# Designing a minibinder against an Ascovirus HMG box protein

The target is an HMG box domain-containing protein from Ascovirus.

Target sequence: MIAKSNSNNTMTALDGVHQINSLVTSVFSDSEHINEWLSLSKQRALNMILKRTMRIKNRRKRPIQPTAYNLFYKDQVPVLTKEFPNISCRDIMKEAARRWNYHKQYNPKYLLDNYNYRTERTSDK

Starting binder: GPYFLFDLDSESAREAAIVLQQVQQEIGELEEEKKEGKEISEEMETIIEAFYFLAFLFVKGVENMSEDDYEFFLDFFEEILEIVKEERAQ

This is the structural model for those sequences.
């Protein structure tokens, strides 16, 4: 007799896949976004991520604390929306990351002075 | 709304904004490393595409999302963050 007990004792990655896919179809009304998400590549990525999440579910029990980048990002939002009044939230994220990287490379003192962030490459002069 | 990712003072959105911004930061660093010659697996490229799709979904749906679904997405994004960090460490 083949036992089926292992699939029923804990939430599986398959259960998580169904939860995410159900939520995607409940939020999106257009078939293009739904069909893109249901593509083989997206579903493979989803399954891989969920297998890791299910194995390490207890990892995060601490409050999430902002980093220097998070504080920099908070300051950049009003700057970017003033400069680009119609900027999307995805583009704000991309541009803030680009500006952060620029400071890391060309003006690391700015990040130290304003965000207490020390770059690894400039500390050894 | 669509701007909750930018408001670290909002209690309901603060954790999500922190995590999503950190994932984007790590992806940005990985993409710069790719331009400098780092090889990035097809699997990682697919994960990055999945992240952007799900971040878009999250922004559209968060105001109507249950607390359980919110915590599930937060854990999911935290795992993406760790996966990207591992790729960068190679």
């Amino acid at each position: 007799m083949i036992a089926k007990s292992n699939s029923n004792n804990t939430m599986t990655a398959l259960d998580g896949v169904h939860q995410i896919n159900s939520l995607v179809t409940s939020v999106f009304s257009d078939s293009e976004h739904i069909n893109e998400w249901l593509s083989l590549s997206k579903q493979r990525a989803l399954n891989m991520i969920l297998k890791r999440t299910m194995r390490i579910k207890n990892r995060r029990k601490r409050p999430i604390q902002p980093t220097a980048y998070n504080l920099f990002y908070k300051d950049q939002v009003p700057v970017l929306t003033k400069e680009f009044p119609n900027i999307s939230c995805r583009d704000i994220m991309k541009e803030a990351a680009r500006r952060w990287n620029y400071h890391k490379q060309y003006n690391p003192k700015y990040l130290l002075d304003n965000y207490n962030y020390r770059t690894e490459r400039t500390s050894d002069k | 709304g669509p701007y909750f990712l930018f408001d670290l003072d909002s209690e309901s959105a603060r954790e999500a904004a922190i995590v999503l911004q950190q994932v984007q930061q790590e992806i940005g660093e990985l993409e710069e490393e790719k331009k400098e010659g780092k090889e990035i697996s097809e699997e990682m490229e697919t994960i990055i595409e999945a992240f952007y799709f799900l971040a878009f979904l999250f922004v559209k749906g968060v105001e109507n999302m249950s607390e359980d679904d919110y915590e599930f997405f937060l854990d999911f994004f935290e795992e993406i963050l760790e996966i990207v960090k591992e790729e960068r460490a190679q």

All structures here are computer models, and the effects on binding are predicted from them, not measured.

## Step 1: p.Ala17Arg

What is the effect of p.Ala17Arg on binding?

Prediction: Neutral. In the binder's first helix, Ala17 only grazes target Asn70, and the longer arginine finds no stable partner. Elsewhere, the binder gains contact with target Thr67 but loses salt bridges to target Arg60. The starting design remains the running best.

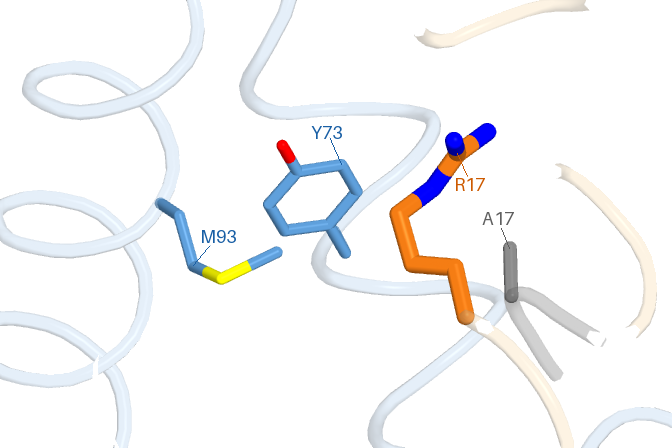
Binder p.Ala17Arg, with the old side chain gray, the new one orange, and target Tyr73 and Met93 blue. Each close-up shows one of several predicted models, with close polar atoms joined by dashes; only those that persist from model to model count as bonds in the text.

## Step 2: p.Glu29Gln

Would p.Glu29Gln make binding worse or better?

Prediction: Neither. Glu29, in the binder's first helix, rests against target Asn101 and pairs with target Lys104. Uncharged glutamine loses the salt bridge and only skims Asn101, suggesting that this charge pair contributes little. The replacement is dropped.

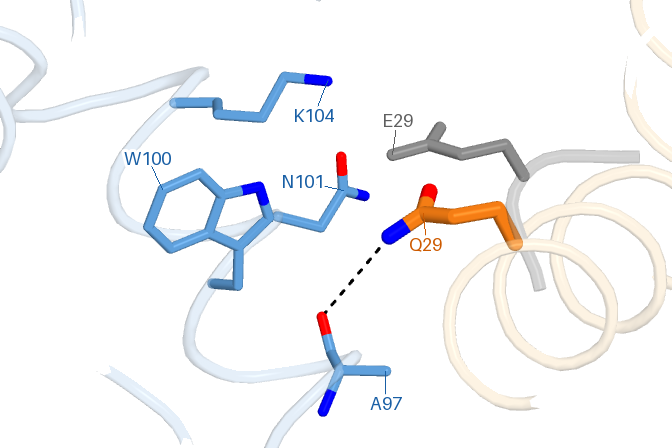
Binder p.Glu29Gln with target Trp100, Asn101 and Lys104.

## Step 3: p.Ile18Gln and p.Glu78Ala

Following p.Ile18Gln and p.Glu78Ala, how does the binder compare with the running best?

Prediction: It binds comparably. Binder Ile18, in the first helix, lies against target Ile64, Pro66 and Asn70, whereas glutamine meets Thr67. In the third helix, alanine gives up a salt bridge to target Arg60. The binder also shifts, pairing its Glu31 with target Arg90 and Lys94, which may compensate. Neither replacement is kept.

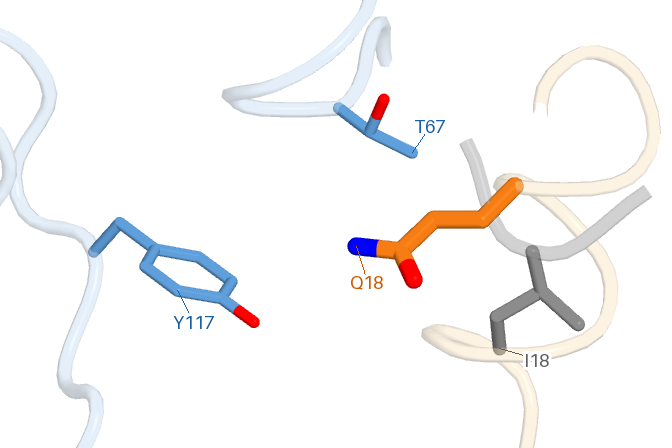
Binder p.Ile18Gln with target Thr67 and Tyr117, the old binder superimposed on the new pose.

## Step 4: p.Ile47Val

Does p.Ile47Val help or hurt?

Prediction: Neither. Ile47, in the binder's second helix, touches target Met48 and Ile49. Valine, one carbon smaller, reaches only Ile49, which apparently suffices. The running best keeps isoleucine.

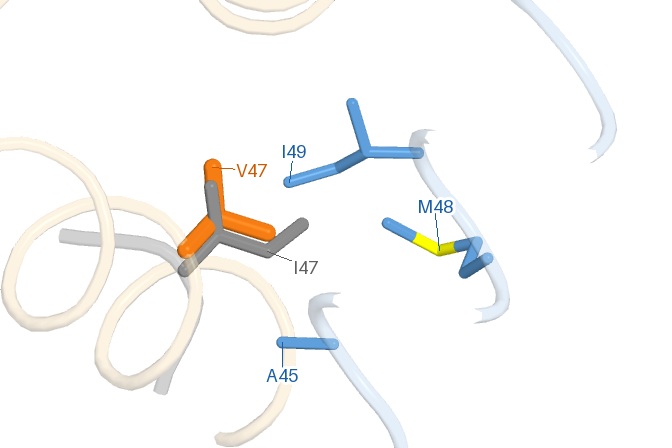
Binder p.Ile47Val with target Ala45, Met48 and Ile49.

## Step 5: p.Asp9Gln

How does p.Asp9Gln affect binding?

Prediction: Neutral. Neither side chain engages the target from this loop position. Binder Leu5 gains contact with target Cys89 and Met93 without evident benefit, and the replacement is set aside.

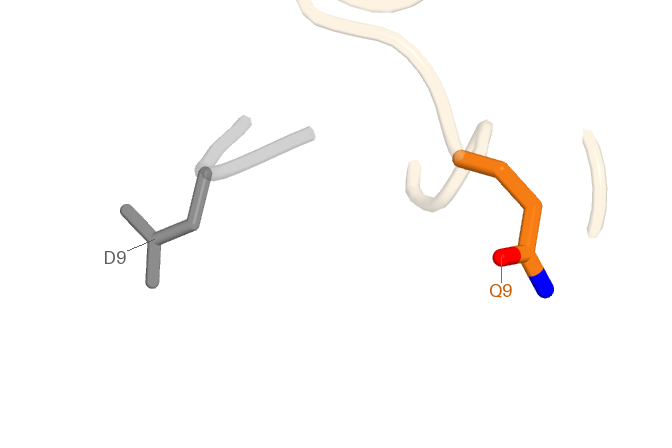
Binder p.Asp9Gln, the old binder superimposed on the new pose, with no target residue near enough to draw.

## Step 6: p.Phe6Ile

Hypothetically, would p.Phe6Ile weaken or strengthen binding?

Prediction: Neither. The ring of binder Phe6 reaches from a loop to target Tyr73 and Cys89. Isoleucine makes no lasting contact, so that packing looks dispensable. The starting design still stands.

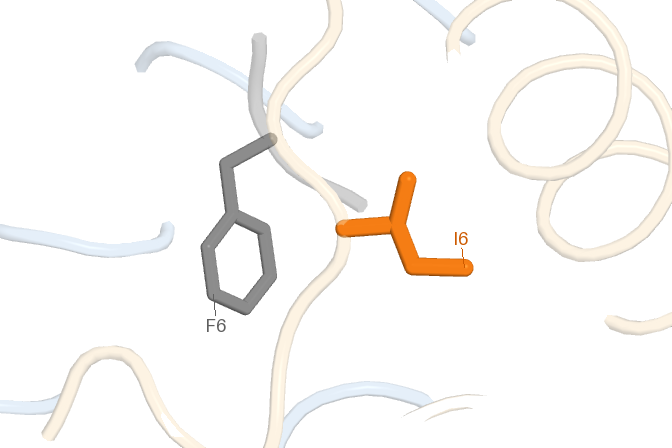
Binder p.Phe6Ile, the old binder overlaid on the new pose, with no target residue in drawing range.

## Step 7: p.Gln24Ala

After p.Gln24Ala, how does binding compare with the running best?

Prediction: It is far better. Both glutamine and alanine touch target Met93 from the binder's first helix. Elsewhere, binder Lys60 gains contact with target Val27, and binder Glu71 loses its salt bridge to target Arg60, changes that hardly explain so large a gain. Possibly a long polar side chain crowds the methionine or is costly to bury beside it. This variant becomes the running best.

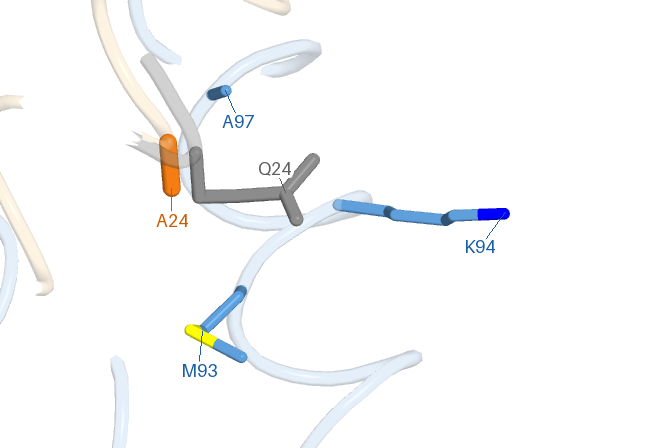
Binder p.Gln24Ala with target Met93, Lys94 and Ala97.

## Step 8: p.Tyr3Phe and p.Glu49Asp

Do p.Tyr3Phe and p.Glu49Asp together help or hurt?

Prediction: Neither. Binder loop position 3 has no stable target partner with either ring. In the second helix, binder Glu49 forms a salt bridge with target Arg90, while the shorter aspartate merely brushes target Lys42. That bridge seems expendable, and neither replacement is kept.

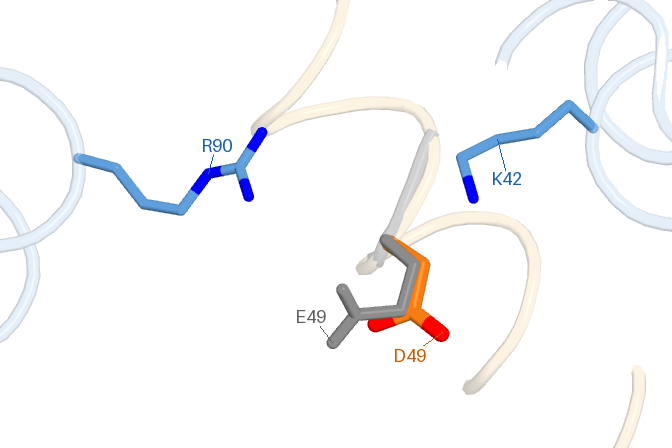
Binder p.Glu49Asp with target Lys42 and Arg90.

## Step 9: p.Ile18Val

What is the effect of p.Ile18Val on binding?

Prediction: Strongly negative. Binder Ile18 fits against target Ile64, Gln65, Pro66 and Asn70, and its backbone hydrogen-bonds to Asn70. Valine retains only the Ile64 contact, so it may be too short to seat the helix against this target loop. Glutamine is tolerated in step 3, but in an earlier design, with a second replacement and a shifted pose. Isoleucine stays.

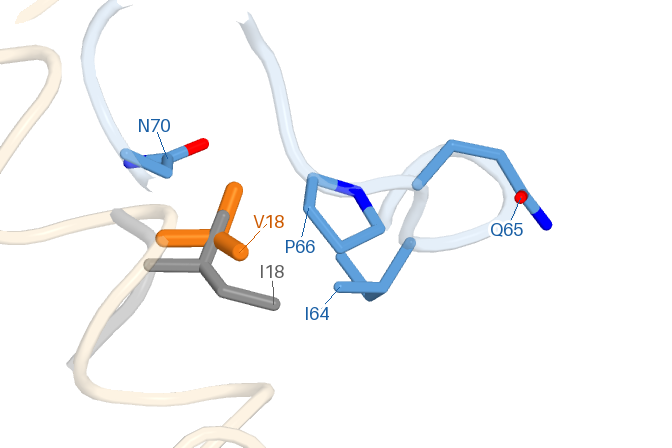
Binder p.Ile18Val with target Ile64, Gln65, Pro66 and Asn70.

## Step 10: p.Glu86Asn

Would p.Glu86Asn make this a worse binder or a better one?

Prediction: Neither better nor worse. Glu86, late in the binder's third helix, pairs with target Arg52, and asparagine loses that contact. Binder Glu79 also pairs with this arginine, which may soften the loss. The running best is unchanged.

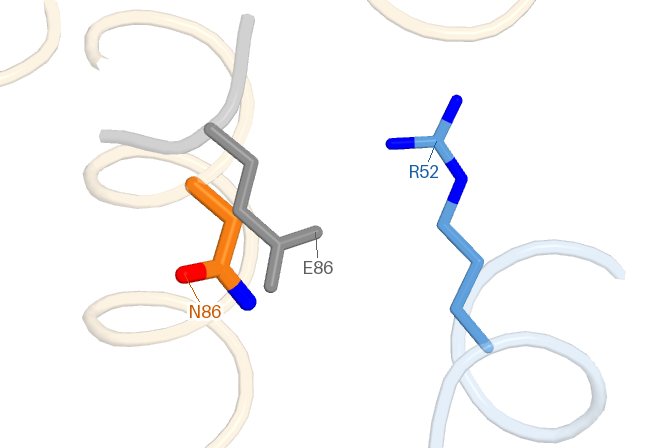
Binder p.Glu86Asn with target Arg52.

## Step 11: p.Phe56Glu and p.Phe72Leu

Following p.Phe56Glu and p.Phe72Leu, how does the binder compare with the running best?

Prediction: It binds better. In the second helix, binder Glu56 preserves the contact with target Phe28 and adds a hydrogen bond to target His33. In the third, binder Leu72 still touches target Gln19 and Ile20 but gives up Met11, Gly16 and Leu50.

Binder Leu54 and Leu57 now reach target Ile20 and Leu23, respectively, although some other second-helix contacts disappear. The hydrogen bond, a closer fit with less bulk, or both could be responsible, since neither replacement is tested alone. Both enter the running best.

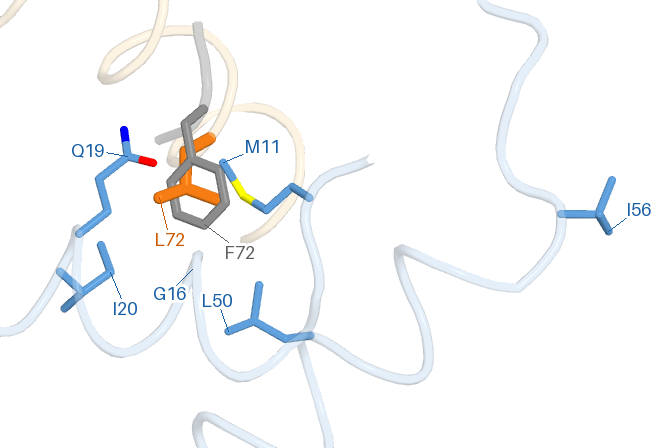
Binder p.Phe72Leu with target Met11, Gly16, Gln19, Ile20 and Leu50.

## Step 12: p.Leu5Glu and p.Ala55Ile

Does combining p.Leu5Glu with p.Ala55Ile help or hurt?

Prediction: Neither. Binder loop position 5 has no consistent target contact either way. In the second helix, Ile55 touches target Met93 as alanine does. Binder Phe51 and Tyr52 lose that methionine while binder Leu20 gains it, suggesting that packing is merely redistributed. Both replacements are dropped.

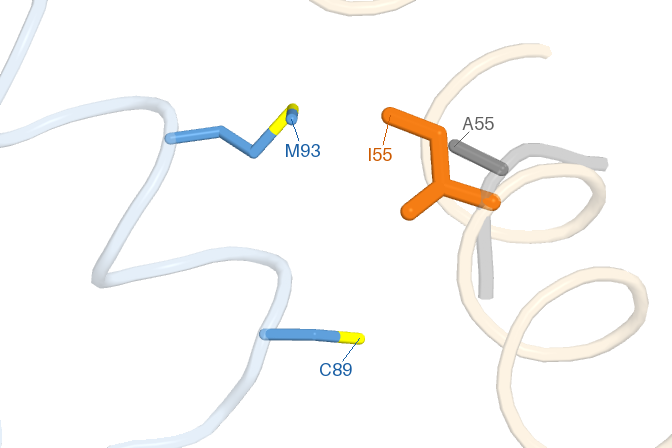
Binder p.Ala55Ile with target Cys89 and Met93.

## Step 13: p.Leu5Phe

What is the effect of p.Leu5Phe?

Prediction: Neutral. Like leucine, phenylalanine in this binder loop never settles onto the target, so the added hydrophobic surface apparently goes unused. Leucine stays.

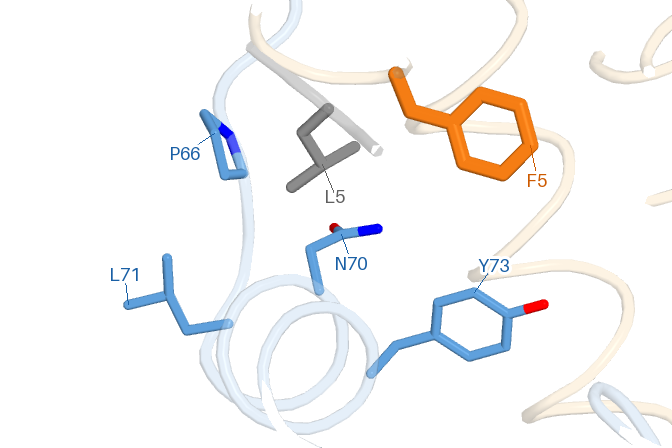
Binder p.Leu5Phe with target Pro66, Asn70, Leu71 and Tyr73.

## Step 14: p.Phe76Ile

Would p.Phe76Ile make binding worse or better?

Prediction: Better. Phe76, in the binder's third helix, meets a hydrophobic patch formed by target Ile20, Leu46, Ile49 and Leu50. Isoleucine keeps Ile20 and Leu50, and neighboring binder Asp75 gains contact with target Thr53. A smaller nonpolar side chain may let the helix sit more comfortably despite touching less of the patch. The replacement joins the running best.

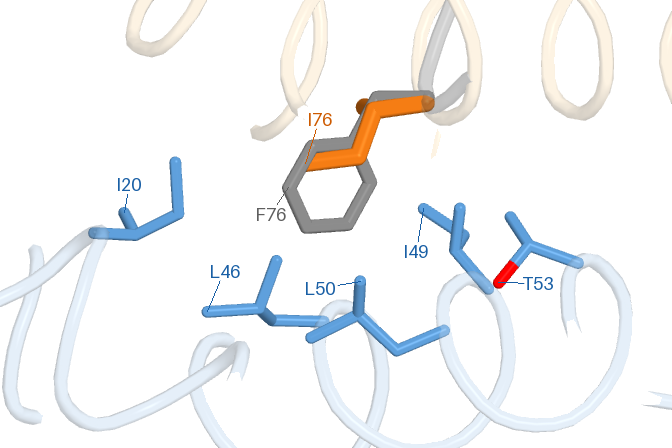
Binder p.Phe76Ile with target Ile20, Leu46, Ile49, Leu50 and Thr53.

## Step 15: p.Leu74Phe

With p.Leu74Phe, how does the binder compare with the running best?

Prediction: It binds comparably. Leu74, in the binder's third helix, leans on target Ile64. Phenylalanine also reaches target Arg60, but binder Val19 loses its hold on Ile64, perhaps an even trade. The replacement is not kept.

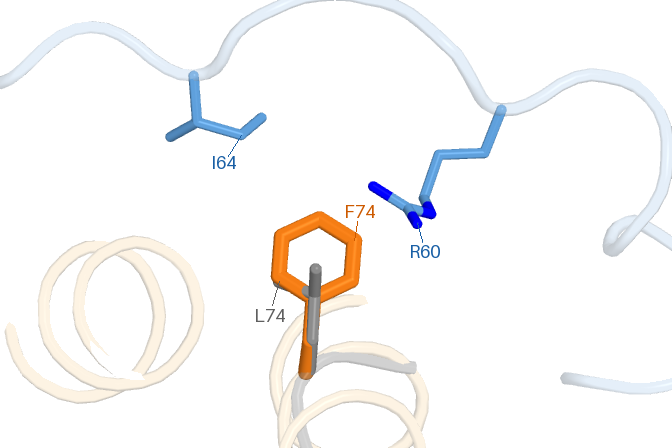
Binder p.Leu74Phe with target Arg60 and Ile64.

## Step 16: p.Ala24Gly

Does p.Ala24Gly help or hurt?

Prediction: Neither. Binder Ala24 rests on target Met93, whereas glycine only grazes Met93 and Ala97, and binder Leu20 picks up contact with the methionine. This suggests that the gain in step 7 owes more to removing glutamine than to packing by alanine's methyl group. Alanine stays.

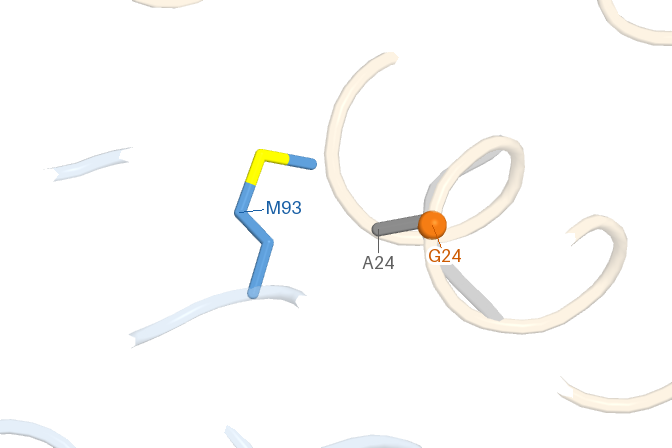
Binder p.Ala24Gly with target Met93.

## What this target wants from a binder

The overall best design comes from step 14 and carries p.Gln24Ala, p.Phe56Glu, p.Phe72Leu and p.Phe76Ile. It is predicted to bind far better than the start, and its interface is modelled with confidence.

Final binder: GPYFLFDLDSESAREAAIVLQQVAQEIGELEEEKKEGKEISEEMETIIEAFYFLAELFVKGVENMSEDDYELFLDIFEEILEIVKEERAQ

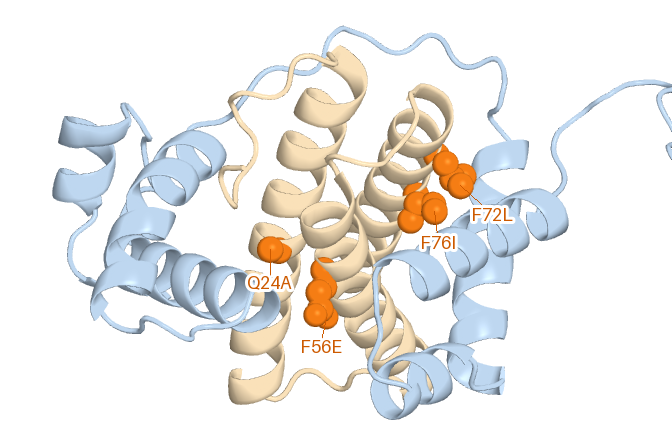
The final complex, with the target pale blue, the binder pale orange, and side chains that differ from the start as orange spheres.

In the binder's first helix, the predictions favor a small residue at position 24, facing target Met93, with alanine and glycine performing alike. They also favor isoleucine at 18, against target Ile64 and Pro66, with its backbone hydrogen-bonded to target Asn70.

In the other helices, they favor isoleucine over phenylalanine at 76, facing target Ile20 and Leu50. Glutamate at 56, bonding to target His33, and leucine at 72, beside target Gln19 and Ile20, are favored as a pair. Binder Phe53, Leu54, Leu57 and Phe73 cover the target's hydrophobic surface from Ile20 to Trp37, although no step tests them.

The predictions argue against glutamine at binder position 24 and valine at 18. They show little to gain from extra bulk at 55 or 74 or from the loop replacements tried, and little dependence on the individual salt bridges at 29, 49, 78 and 86.